The site on the BAX-like apoptosis regulator from Psoroptidia poses a problem of covering grease. It centers on a helical stretch rich in aromatic, aliphatic and methionine side chains, with few polar groups to hold a partner in register. The starting minibinder, 86 residues long, laid its first and third helices against this stretch. All structures and binding outcomes here were computed, and none was measured.

Target sequence: MPTIAYVDDNEEEEIKQYTSCLFSTLIREQLLNSGQVDETAIETNPDLDFLNCQLSSALMKQIGRDLNAISIEFARSSERNRVLEQAQHVEIDHINYDDFRQFLEELFVDGITRERIVVLFFFCSDVVVRAYNNRLASFKRLFNWFLNYILNRICGWIANHGGWKVVLGTYVPAVSQTVFYWLGSAAIVMFMYKKIFQY

Starting binder: GPEEEEELKELPEEIIRLLEKQFKVMFKIPQSDAGKRQLARLYNRMLSIRDAFRSGKISNSTTRRRLIKLLRDLLPFIFAQIAAAA

Backbone model:
């Protein structure tokens, strides 16, 4: 059997670090959207410290673009309803990791694809968020189990396919994203000006 | 008339609430320390107008004029940020 050729260890480790932040940020956004926590509570609560990541401001902006692409892909996925149903039926009071592994491996039985990676992210994040919202003490263990599965299952594939920005087709220079946000602000300020100037 | 007077009274408050939201958004956008300081100065002008208006120290028409000037100064600031980021 030929030895599996590895991507440079530093390159795959960078992918794993980015992927950790991508998953953590997805969960952070879902918790904010659920109304259970606010932004200040996440940044200051020791119980949620594991969701904070240590990436540069530029990389955090790329995280935002990649999460947006993942969300759009999930909304279009033929697996969306099945994944949401599976996540809702998880017995969070009696966690069975073998059932999680079996479901997740079935997802990849025909190989790894962008759509299947997106389904993986949303299944895992929905289960973790549900566990937190139901105040399960083991939610951090559940988070770490899913994160380790994600890192071990897909990061080699991501690295071999040009990284997240290539897989998701989301590379936008940070300068362009900043310009885009300021243009949105300009439009809103112009609206206010037009409204108050007419009276 | 009374209906137009009531609408004019509500407009400055509406714009102040929109500005409060929009400043929160603008502080989160990546920018230089000099940009943040200028944004903070514009924000403090908004707070001064807000506080004077809500306490009754300035009229609706004075508040409207001051908000127009603030918005006029906000736009060049935003376009300077766009130019710096481009």

## Mutant 1: Helices 1 and 3

The predicted effect of L18I+L19V+R72K+F77L on binding was neutral. In helix 1, I18 and V19 rested against target M192 as the leucines had. In helix 3, K72 stayed against target Y193 but lacked the arginine's hydrogen bond, and L77 gave up the phenylalanine's contact with target W182. New contacts from binder L8, P12 and N60 to target Y199 may have offset those losses. The starting design remained the current lead.

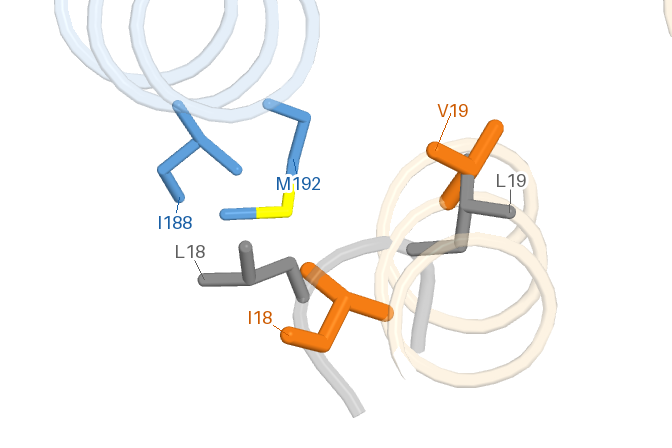
L18I+L19V near target I188 and M192, with old side chains in gray, new ones in orange and target residues in blue. These views use one predicted model apiece and draw its polar contacts as dashes; the text follows the consensus of the predictions, so the two can differ.

## Mutant 2: Positions 7 and 18

With E7K+L18E, affinity was expected to stay put, and the lead was unchanged. Position 7 in helix 1 had no lasting target contact with either charge. E18 still lay against target M192, plausibly using its methylene groups, although binder Q22 lost its hydrogen bond to target S185.

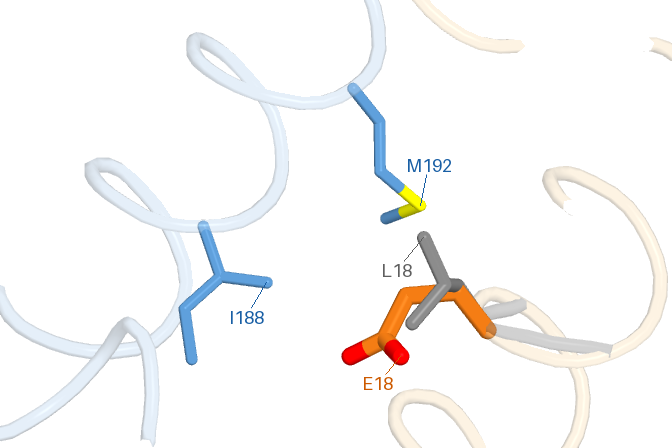
L18E near target I188 and M192, with the old binder laid onto the new pose.

## Mutant 3: Positions 6 and 31

With E6K+Q31M, modelled binding came out about equal to that of the current lead, which stayed in place. Position 6 in helix 1 was out of steady contact before and after. In the loop, M31 met target W182 just as glutamine had, so a more hydrophobic neighbor for that ring brought no evident benefit.

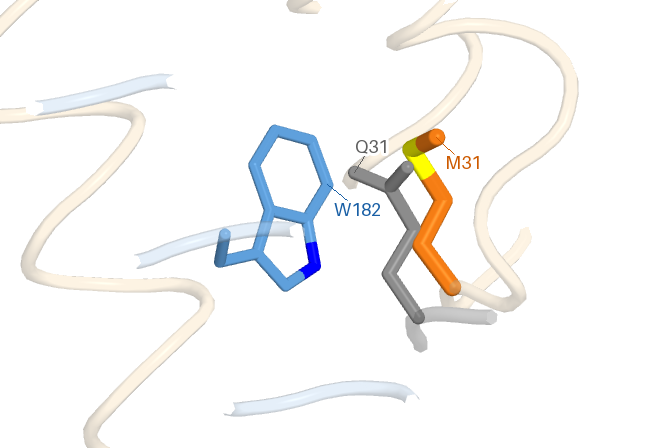
Q31M beside target W182.

## Mutant 4: Position 4

For E4A, the affinity prediction showed no departure from the current lead. Neither glutamate nor alanine at this early position in helix 1 engaged the target, so the charge appeared dispensable. The replacement was not retained at this stage.

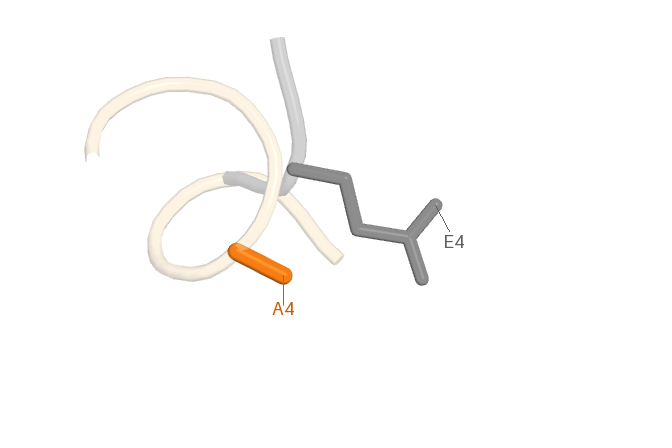
E4A, with the old binder laid onto the new pose and no target residue close enough to draw.

## Mutant 5: Positions 75 and 81

Checked in silico, L75I+Q81F looked like a downgrade and was dropped. In the lead's third helix, L75 had nestled against target V189 and M190, and Q81 against target W182. The mutant could not be placed reliably on the target. Isoleucine's branch near the backbone may have fitted poorly, or phenylalanine may have crowded the tryptophan, but the two could not be separated.

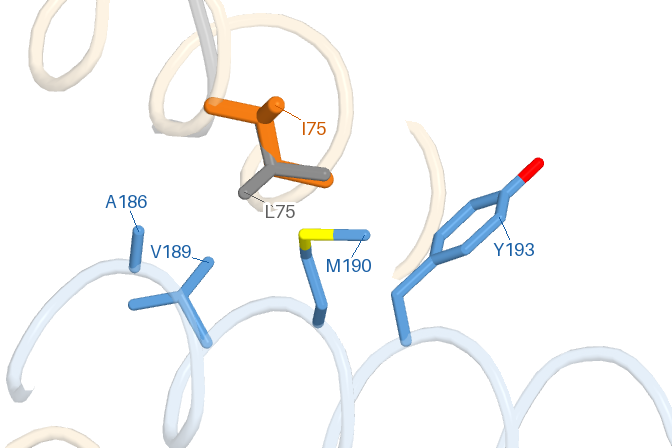
L75I among target A186, V189, M190 and Y193.

## Mutant 6: Positions 14 and 18

E14R+L18R was predicted to leave the binder about as potent as the current lead, and was not kept. Binder E14 had formed a salt bridge with target K195, whereas R14 put a like charge beside it. That this was tolerated suggested the bridge contributed little. R18 still touched target M192, as leucine, isoleucine and glutamate had, so position 18 seemed indifferent to charge.

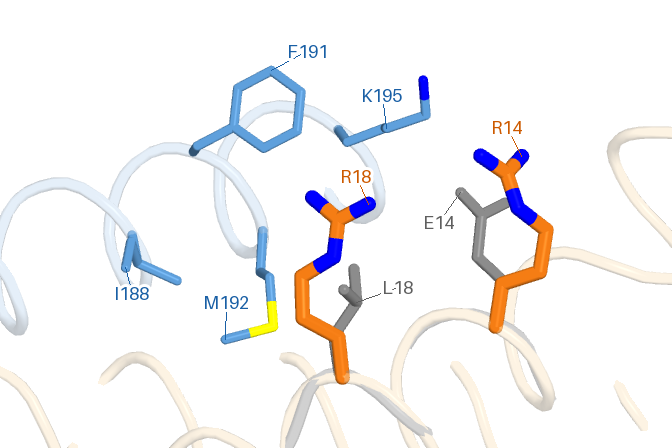
E14R+L18R near target I188, F191, M192 and K195, with the old binder laid onto the new pose.

## Mutant 7: Position 7

The computed effect of E7K alone was neutral, leaving the starting design as the lead. Neither side chain held a target contact. Read with mutant 2, this implied that L18E was also roughly neutral.

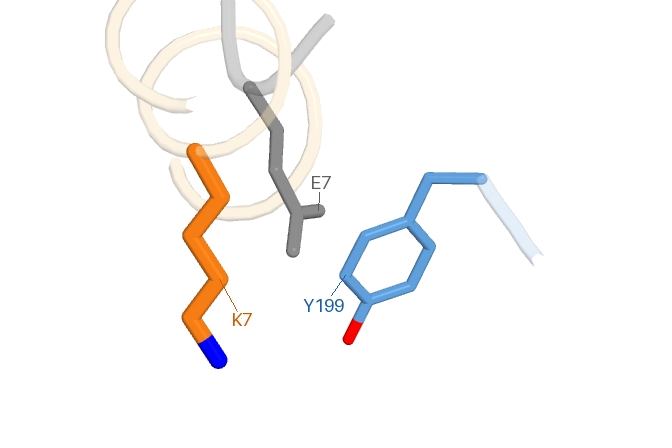
E7K with target Y199.

## Mutant 8: Positions 4, 18, 30 and 76

With E4A+L18E+P30N+P76Y, affinity was predicted to increase, and all four replacements passed into the new lead. The contacts did not explain the gain. A4 and Y76 had no steady partner, E18 kept target M192, and loop residue N30 only grazed target T178 and W182, as proline had. Binder Q22 lost its hydrogen bond to target S185, and binder L67 its contact with target I196.

Removing a proline from helix 3 could have steadied that helix, since proline cannot donate a backbone hydrogen bond. P76Y was never tested alone, however.

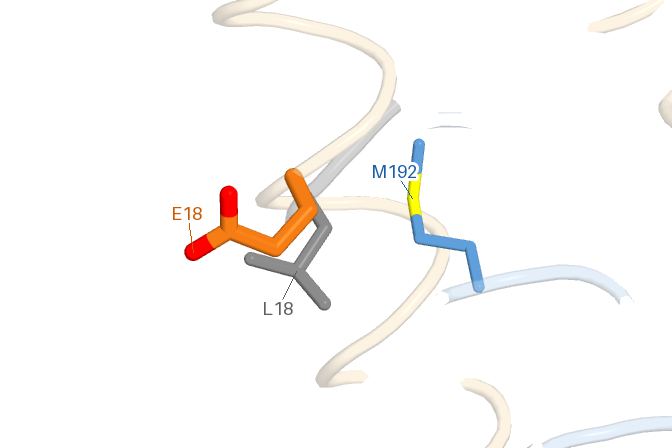
L18E beside target M192.

## Mutant 9: Positions 64 and 75

With R64L+L75F, predicted binding came out far weaker than for the current lead, and both replacements were discarded. Binder R64 in helix 3 had hydrogen-bonded to the backbone of target I196, F197 and Y199, which a leucine side chain cannot do. Binder L75 had fitted against target A186, V189 and M190, where an aromatic ring may have been too bulky. No trustworthy arrangement of the complex emerged, and either change could have been responsible.

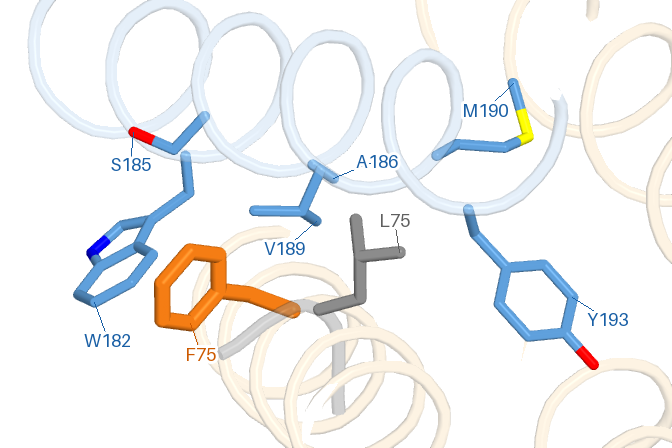
L75F among target W182, S185, A186, V189, M190 and Y193.

## Mutant 10: Positions 30 and 77

For N30P+F77W, the affinity prediction was a large improvement, making this the current lead. The restored loop proline merely brushed target T178. In helix 3, W77 kept the phenylalanine's contact with target W182 while offering a broader ring. Binder Q22, L67 and L75 gained contacts with target M192, I196 and F103 respectively, while binder A85 lost target T178. Better aromatic contact was a plausible cause, though the proline may also have helped by stiffening the loop.

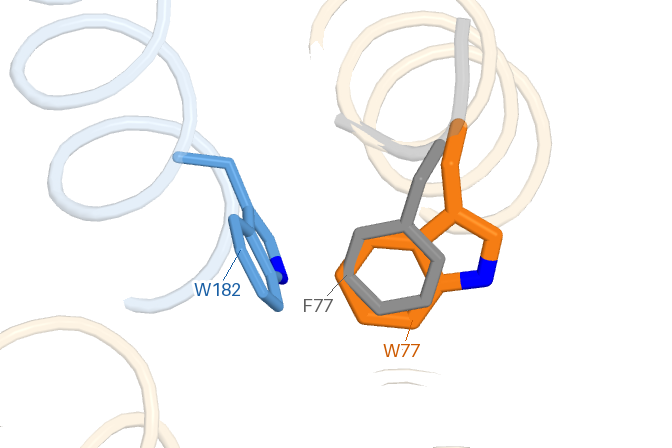
F77W beside target W182, with the old binder laid onto the new pose.

## Mutant 11: Positions 14, 31, 79 and 82

E14D+Q31W+F79I+I82W looked like a major downgrade in silico and was set aside. In the lead, binder F79 in helix 3 sat among target F103, L104, E106, L107, F123, A186 and M190, and binder I82 touched target L107, W182 and L183. Isoleucine may have underfilled the first space and tryptophan overfilled the second. The mutant also shortened the acid facing target K195 and enlarged the loop residue beside target W182. Its binding geometry was too uncertain to apportion blame.

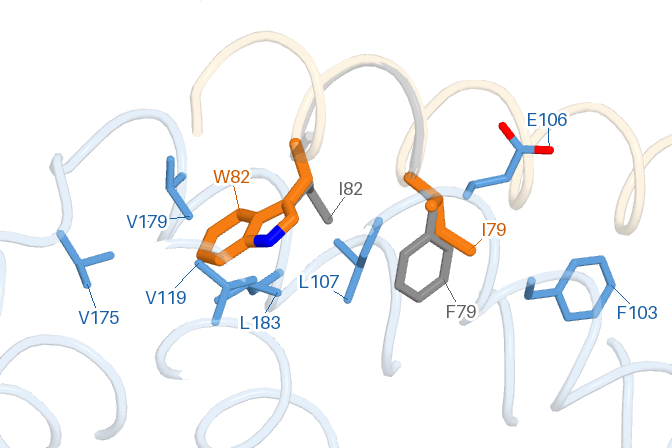
F79I+I82W near target F103, E106, L107, V119, V175, V179 and L183, with the mutant laid onto the earlier design's pose.

## Mutant 12: Positions 8, 14, 60 and 77

L8K+E14A+N60H+W77F was predicted to render the binder far less potent, so the lead stood. K8 kept the leucine's contact with target Y199 and added a backbone hydrogen bond, while H60 skimmed that tyrosine where asparagine had made no steady contact. A14 lost the salt bridge to target K195, and F77 still met target W182.

Binder Q22, R72 and L75 lost contact with target M192, Y193 and F103 respectively, though binder E18 reached target I188 and L71 reached target V189. Since the bridge had seemed expendable in mutant 6, losing W77 was a likelier cause, but it was not isolated.

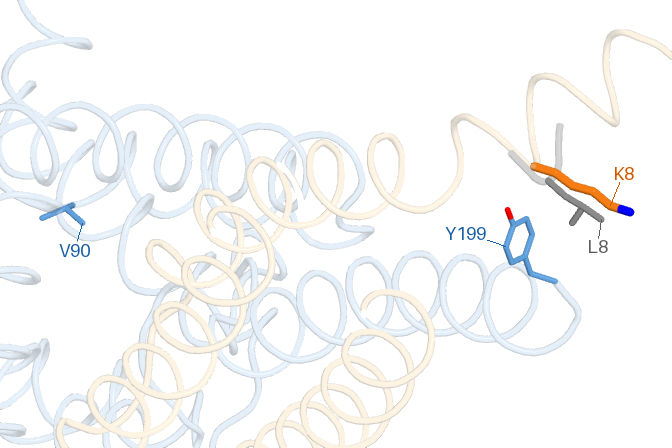
L8K near target V90 and Y199.

## Mutant 13: Position 8

The predicted effect of L8V was positive, and it was carried into the lead. Valine in helix 1 preserved the contact with target Y199 and added a backbone hydrogen bond to it. The shorter side chain may have let the backbone settle more favorably. The bond alone was an incomplete explanation, because it had also appeared with leucine in mutant 1 and lysine in mutant 12, neither of which improved.

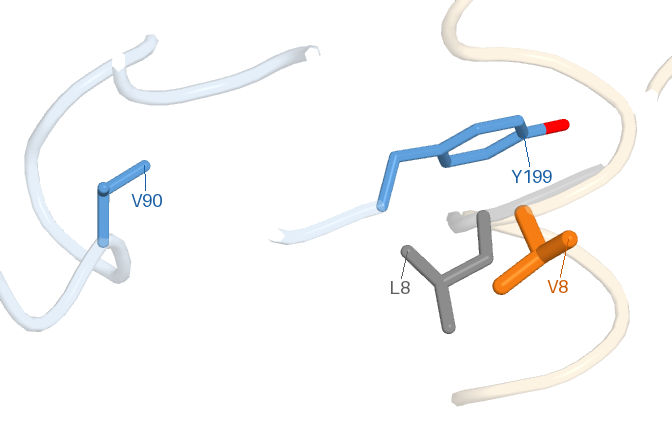
L8V near target V90 and Y199.

## Mutant 14: Positions 31, 78, 79 and 85

With Q31M+I78Y+F79H+A85P, affinity was expected to fall sharply, and nothing was kept. The model found no dependable placement for this binder. Binder I78 had fitted against target W182, S185, A186 and V189, where tyrosine may have been too large. H79 put a polar ring into the mostly hydrophobic space of F79, and proline could have disturbed the end of helix 3, where A85 had grazed target V179. Q31M, beside target W182, had been tolerated in mutant 3 and was the least likely cause.

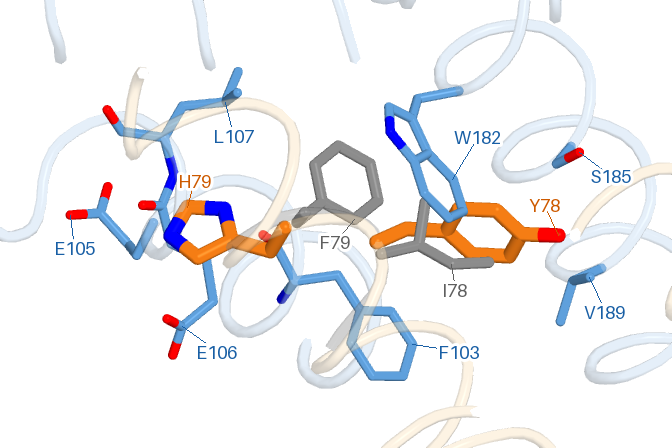
I78Y+F79H near target F103, E105, E106, L107, W182, S185 and V189, with the mutant laid onto the earlier design's pose.

## Mutant 15: Positions 64 and 72

With R64I+R72W, computed binding came out far weaker than for the current lead, which was retained. The complex again lacked a credible geometry. Isoleucine could not reproduce the hydrogen bonds from binder R64 to the target backbone. Binder R72, also in helix 3, had bonded to target Q102 and lain against target F103 and Y193, a role that rigid tryptophan may have suited poorly. The parallel with mutant 9 pointed toward R64, without proving it.

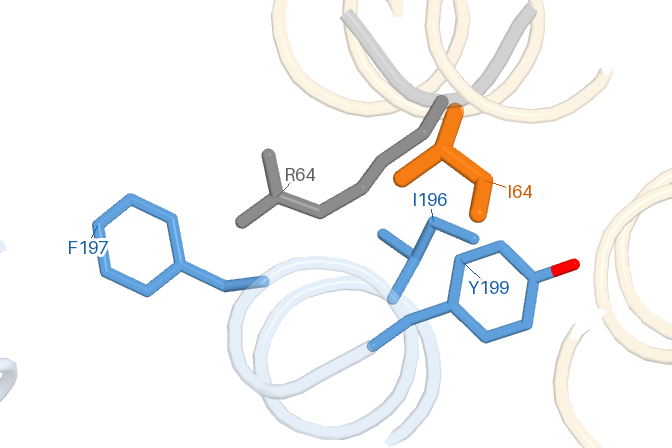
R64I near target I196, F197 and Y199, with the mutant laid onto the earlier design's pose.

## What the predictions favored

The best design was mutant 13, carrying E4A+L8V+L18E+P76Y+F77W. It was predicted to bind far better than the start, with a confidently modelled interface.

Final binder: GPEAEEEVKELPEEIIRELEKQFKVMFKIPQSDAGKRQLARLYNRMLSIRDAFRSGKISNSTTRRRLIKLLRDLLYWIFAQIAAAA

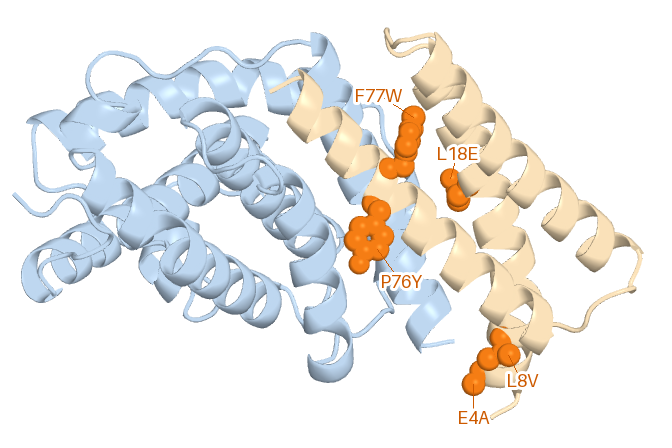
The final complex, with the target in pale blue, the binder in pale orange and side chains differing from the start as orange spheres.

The predictions favored a closely fitted hydrophobic face on helix 3: L75 and I78 against target A186 and V189, F79 reaching target F103 and F123, and W77 and I82 against target W182. Binder Y76, initially without a partner, ended up hydrogen-bonded to target Q102 and touching target F103 and E106. Arginine was favored at binder position 64 for bonding to the target's terminal backbone, while R72 reached target Q102, though lysine had been tolerated there early on.

On helix 1, the models preferred valine at position 8 beside target Y199, with binder L11, I15 and L19 covering target M192 and I196 between them. Charge mattered little at binder positions 4, 6, 7 and 18, and the E14 salt bridge seemed optional. The changes to avoid, on evidence from combined replacements only, were hydrophobic substitutes for R64 and altered size, branching or polarity at binder positions 75, 78, 79 and 82.